Q: The target is a DUF2116 family Zn-ribbon domain-containing protein from Mucilaginibacter.

Target sequence: MIRLTPEENDRKCEECGKGLHGRIDQRFCNDLCRNDYNRKKRLFEKSIEPPFIRQVINVIRRNHKILERYNDGSDNRLVSRQELIERGFSFKFFTSIYQTQKGDIYHYVFDYGWLATESGKILLVRKIEQADI

Starting nanobody, numbered sequentially like the target: EVQLVESGGGLVQAGGSLRLSCAASGFTVDSYLMYWYRQAPGKEREWVAAILRDGNTYYADSVKGRFTISRDNSKNTVYLQMNSLKPEDTAVYYCNVDVKSSGGETTEYWGQGTQVTVSS

A: Every structure and binding verdict here is a prediction from a modeled interface, not a measurement.

Q: What does Leu52Ile+Lys100Arg do to the binder?

A: The pair is favored by the calculation and becomes the current lead. In CDR2, Ile52 packs against the target's Tyr106, whereas leucine met Leu115. In CDR3, Arg100 preserves the salt bridge to target Glu118. Branched isoleucine may fit better, but neither change is isolated.

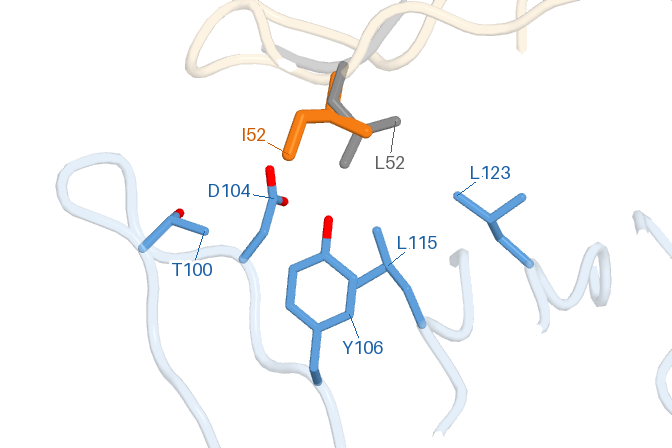
Leu52Ile near target Tyr106 and Leu115, with the old side chain gray, the new orange and target residues blue. In every panel, a dashed line is a polar contact in that particular model; the text follows the consensus of the predictions, so the two can differ.

Q: How does Asp30Tyr+Asp54Val+Thr106Leu fare?

A: The calculation strongly disfavors it and finds no reliable pose. It removes side chains that paired with target Lys102 (CDR1's Asp30) and hydrogen-bonded to target Thr100 (CDR2's Asp54) and Glu118 (CDR3's Thr106). Hydrophobic replacements probably suit these polar partners poorly.

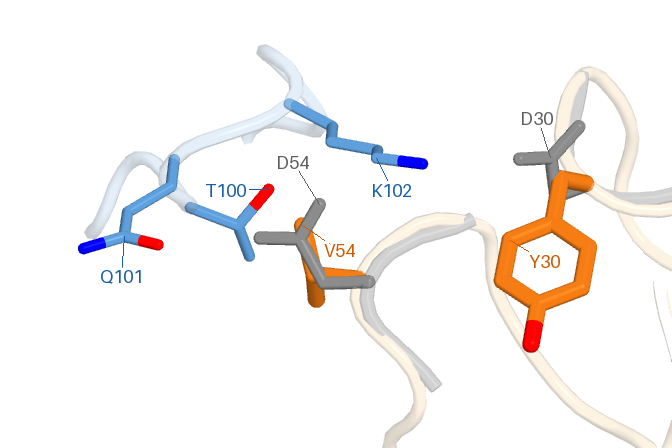
Asp54Val and Asp30Tyr, overlaid on the lead's pose, near target Thr100, Gln101 and Lys102.

Q: And Leu33Phe, in CDR1?

A: The calculation rates it about level, so the lead stays. The ring rests against target Asp104, Leu115 and Thr117, which leucine only grazed. Losses elsewhere, including binder Lys64's salt bridge to target Asp75, may offset that.

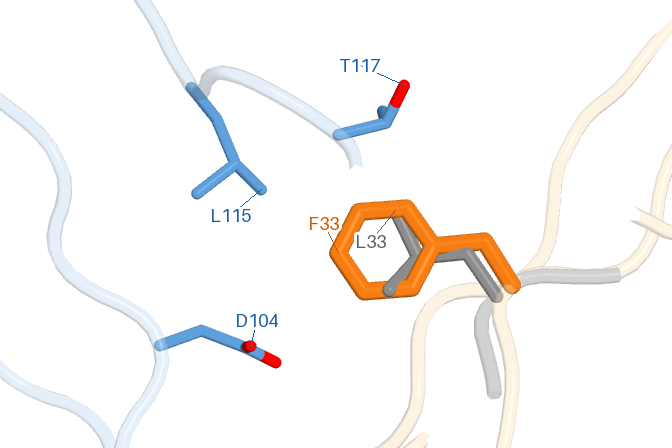
Leu33Phe beside target Asp104, Leu115 and Thr117.

Q: What about Asp54Tyr+Tyr59Ala, both in CDR2?

A: This step is heavily disfavored, with no dependable placement. Binder Tyr59 merely brushed target Asn76, while Asp54 bonded to target Thr100 and the backbone of Gln101 and Lys102. Asp54 seems the costlier loss, though Tyr59 could support the fold.

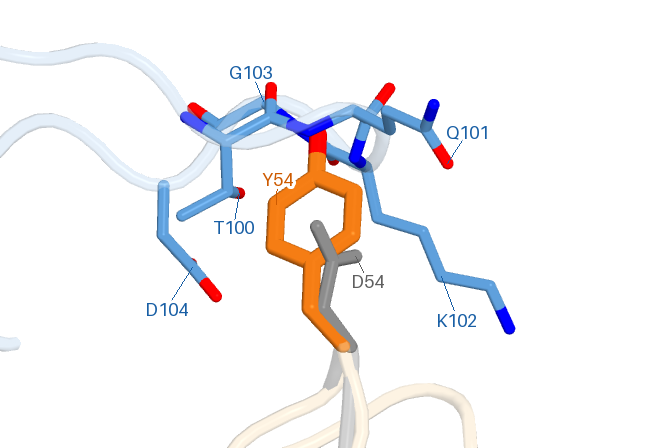
Asp54Tyr, superimposed on the lead's pose, near target Thr100, Gln101 and Lys102.

Q: What follows from Tyr58His, in CDR2?

A: The calculation favors it, making it the current lead. Histidine keeps the hydrogen bond to target Tyr106 and packing on Leu123, but gives up Asn76 and Val125. The smaller ring may let the framework resettle: binder Asp61 trades target Ser74 for a salt bridge with Arg77, and binder Ala50 reaches target Leu123.

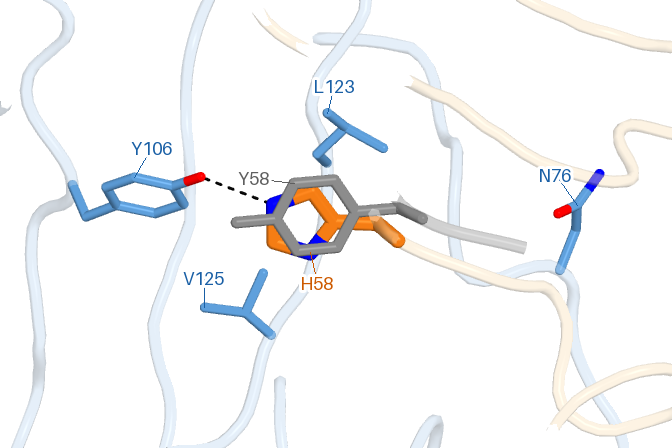
Tyr58His among target Asn76, Tyr106, Leu123 and Val125.

Q: And nearby Asn56Leu?

A: It is disfavored by the calculation. Leucine packs on target Tyr106, which asparagine only skimmed, but binder Asp61 loses its bridge to target Arg77. The added packing apparently fails to compensate.

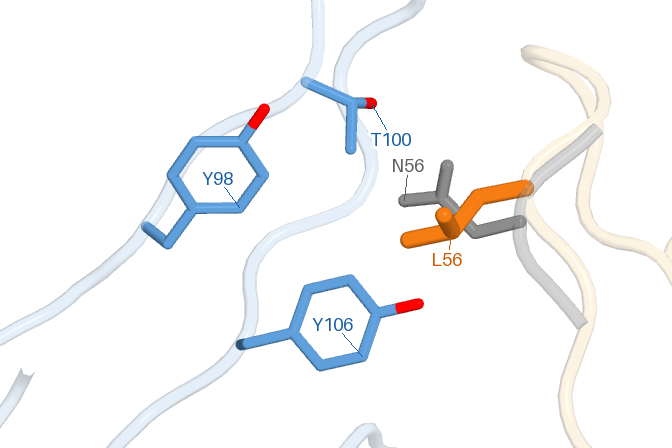
Asn56Leu near target Tyr98, Thr100 and Tyr106.

Q: How about Met34Asn+His58Tyr+Glu105Gly?

A: The calculation disfavors this combination. Binder Tyr58 regains target Asn76 and Val125, while the contacts with target Arg77 and Leu123 gained through Asp61 and Ala50 disappear. Neither CDR1's Met34 nor CDR3's Glu105 had a steady partner, and Gly105 just grazes target Glu118. The result fits the earlier preference for histidine, though all three could contribute.

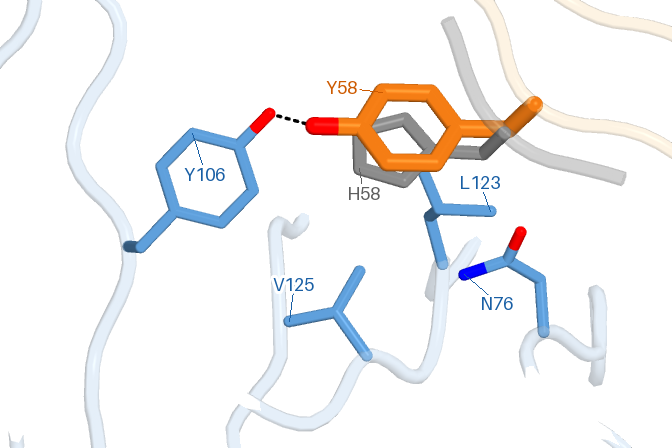
His58Tyr among target Asn76, Tyr106, Leu123 and Val125.

Q: What happens with Tyr35Thr+Arg53Asn?

A: It is strongly disfavored, and no convincing complex emerges. CDR1's Tyr35 lay against target Leu78 and Lys121; CDR2's Arg53 bonded to the backbone of target Lys102 and paired with Asp104. Both replacements are shorter, and asparagine lacks the charge for that pairing.

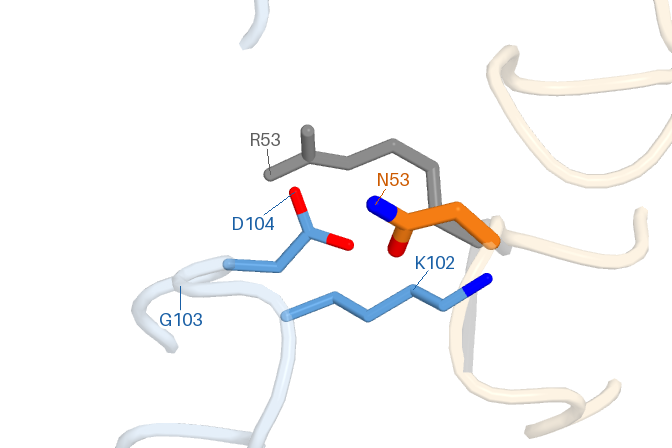
Arg53Asn, placed on the lead's pose, near target Lys102, Gly103 and Asp104.

Q: And Asp54Thr+His58Ser?

A: The calculation comes down heavily against it, leaving the pose uncertain. Both replacements are polar, but threonine may not reproduce Asp54's bonds to the target's Thr100–Lys102 stretch, and serine lacks the ring that met target Tyr106 and Leu123.

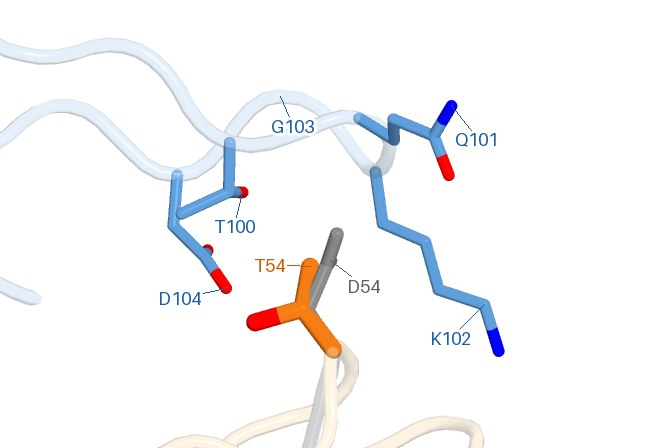
Asp54Thr, overlaid on the lead's pose, near target Thr100, Gln101 and Lys102.

Q: What does Asn96Tyr do in CDR3?

A: It is sharply disfavored. Asparagine hydrogen-bonded to target Lys121; tyrosine makes only glancing contact there and with Ser119. Binder Asp98 and Tyr35 also lose their salt bridge and packing with that lysine, suggesting that the bulky ring disturbs its neighbors.

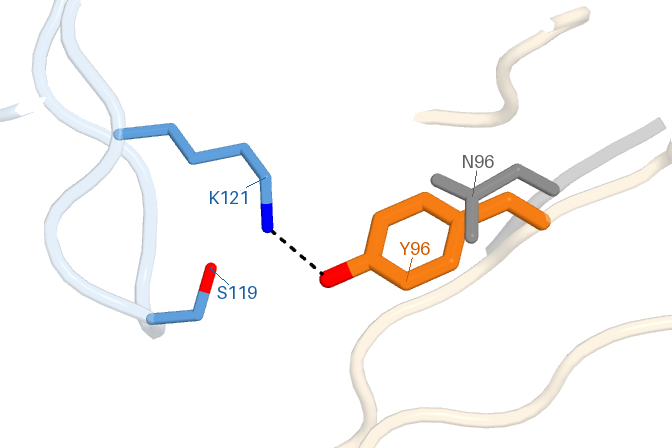
Asn96Tyr beside target Ser119 and Lys121.

Q: How does Asn56Lys+Asp98His compare?

A: The calculation strongly disfavors it and offers no trustworthy pose. Binder Asn56 had little contact, but CDR3's Asp98 hydrogen-bonded to target Ser119 and paired with Lys121. Losing that negative charge may matter, as may adding a positive one at 56.

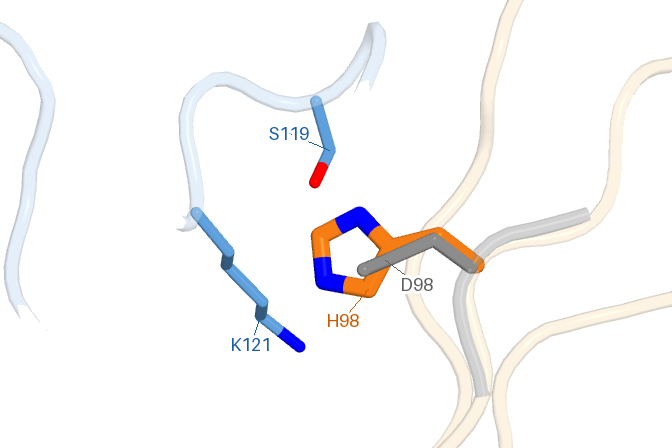
Asp98His, superimposed on the lead's pose, near target Ser119 and Lys121.

Q: What about Asp54Phe alone?

A: It is heavily disfavored, with no credible docking. Phenylalanine's side chain cannot hydrogen-bond to target Thr100 or the backbone of Gln101 and Lys102. This single change suggests that a compact acceptor is worth keeping, even beside the like-charged target Asp104.

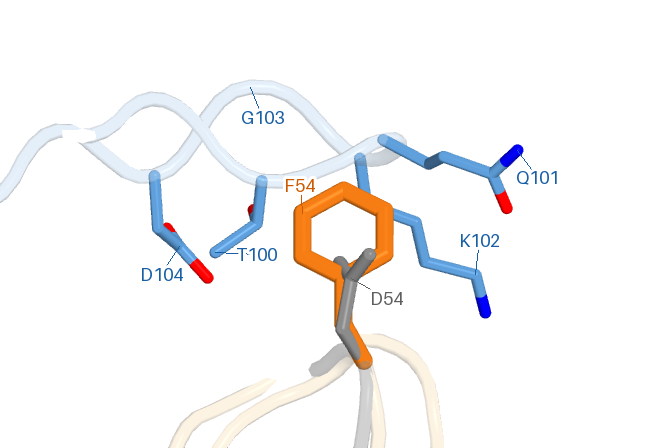
Asp54Phe, placed on the lead's pose, near target Thr100, Gln101, Lys102 and Asp104.

Q: And Asp98Ile?

A: The calculation disfavors it by a wide margin. Isoleucine packs against target Glu118 and Ser119 but forfeits the Ser119 hydrogen bond and Lys121 salt bridge. Binder Asn96 and Tyr35 lose that lysine too, so packing seems a poor substitute for this polar network.

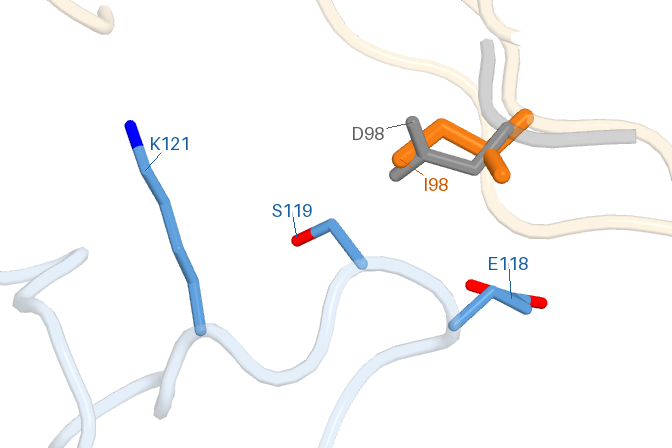
Asp98Ile near target Glu118, Ser119 and Lys121.

Q: Where does Arg53Asn+Asp98Ser land?

A: It is strongly disfavored, and its placement is unresolved. The neutral replacements remove the charges that paired with target Asp104 and Lys121, respectively. Polarity alone appears insufficient, though the two effects cannot be separated.

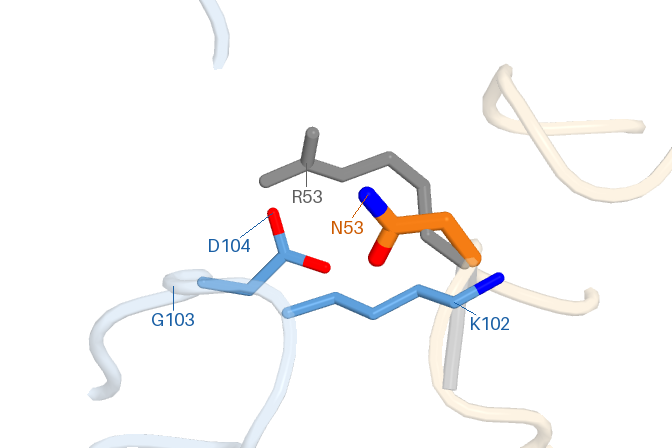
Arg53Asn, overlaid on the lead's pose, near target Lys102, Gly103 and Asp104.

Q: What comes of Tyr35Glu?

A: The calculation sharply disfavors it, yielding no reliable complex. Glutamate might in principle pair with target Lys121, but it replaces the ring that lay against that lysine and Leu78. Burying a charge beside leucine may be costly.

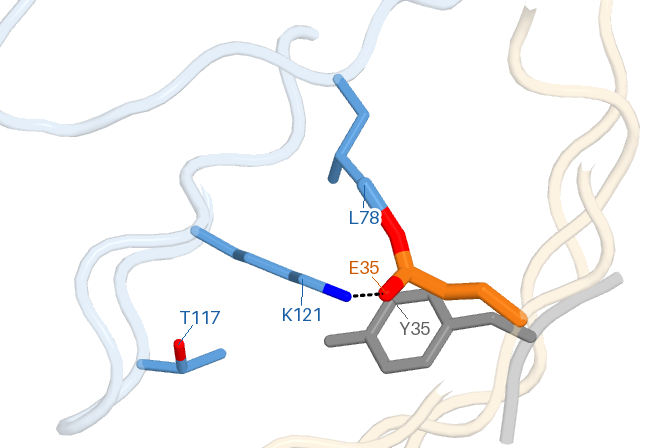
Tyr35Glu near target Leu78, Thr117 and Lys121.

Q: And Leu33Phe+Tyr35His+Val99Ile?

A: This step is favored by the calculation and becomes the current lead. Binder Phe33 packs on target Asp104, Leu115, Thr117 and Glu118, and its backbone bonds to Glu118. His35 gives up tyrosine's packing and only brushes target Thr117, while CDR3 position 99 still has no steady partner.

Elsewhere, binder Tyr32 reaches target Glu118, Ile52 gains Leu115, and Asn56 bonds to Tyr106, although Asn96 releases Lys121. Since Leu33Phe alone made no clear difference in an earlier lead, the gain may depend on its surroundings.

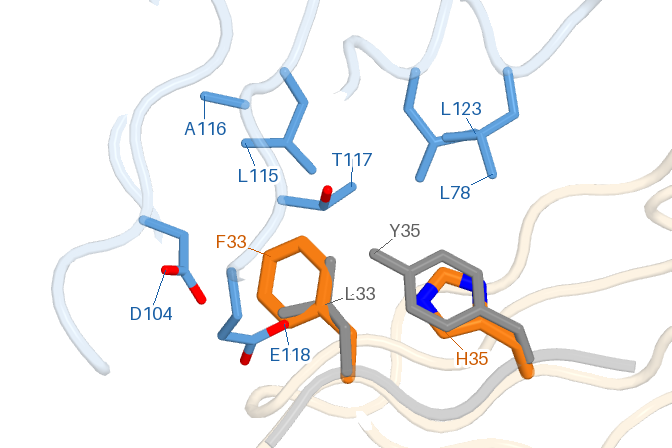
Leu33Phe and Tyr35His near target Leu78, Asp104, Leu115, Thr117 and Glu118.

Q: How does Arg53Lys+Asp54His fare?

A: The calculation heavily disfavors it, with no settled pose. Lysine retains a charge for target Asp104 but lacks arginine's hydrogen-bonding geometry. Histidine removes the carboxylate facing target Thr100–Lys102, which could be enough to explain the result.

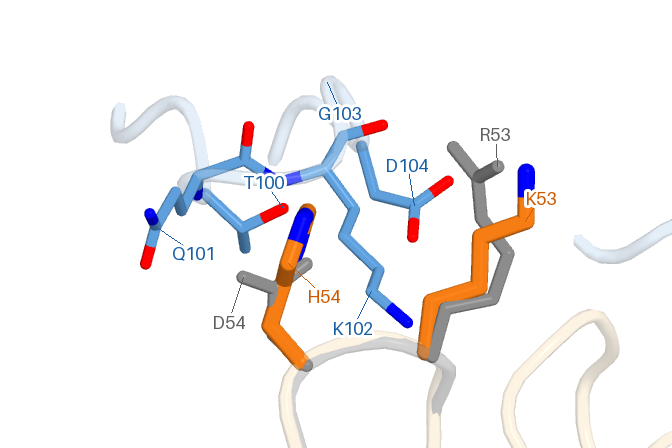
Asp54His and Arg53Lys, superimposed on the lead's pose, near target Thr100, Lys102 and Asp104.

Q: Which design is best overall?

A: The one carrying Leu33Phe+Tyr35His+Leu52Ile+Tyr58His+Val99Ile+Lys100Arg. The calculation strongly favors it over the start and models its interface confidently.

Final sequence: EVQLVESGGGLVQAGGSLRLSCAASGFTVDSYFMHWYRQAPGKEREWVAAIIRDGNTHYADSVKGRFTISRDNSKNTVYLQMNSLKPEDTAVYYCNVDIRSSGGETTEYWGQGTQVTVSS

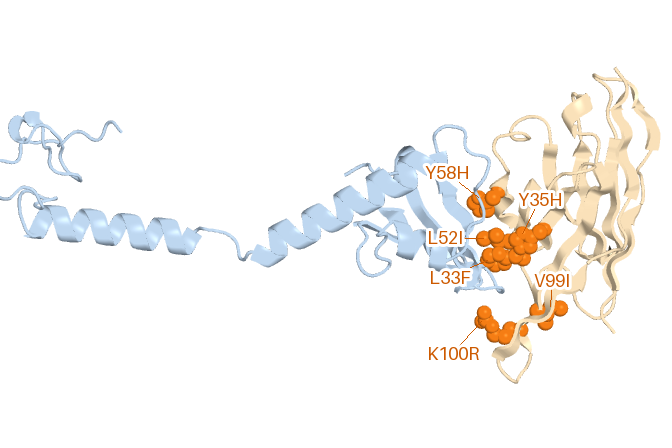
The final complex, with the target pale blue, the binder pale orange and side chains differing from the start as orange spheres.

Q: What does this target want from a binder?

A: The predictions favor compact, acidic Asp54 against the target's Thr100–Lys102 stretch, with long, basic Arg53 reaching target Asp104 and acidic Asp30 pairing with Lys102. The target's Tyr106, Leu115 and Leu123 take packing from binder Phe33, Ile52 and His58, with hydrogen bonds to Tyr106 from His58 and Asn56. In the framework, Trp47 covers target Leu78 and Asp61 pairs with Arg77, while CDR3's Arg100 and Thr106 bond to the backbone of target Glu118.

The predictions also favor retaining small, polar Asn96 and Asp98, although the final model no longer shows their bonds to target Lys121. They argue against glutamate at binder position 35, and against trading polar side chains at 54, 56, 96 or 98 for hydrophobic bulk.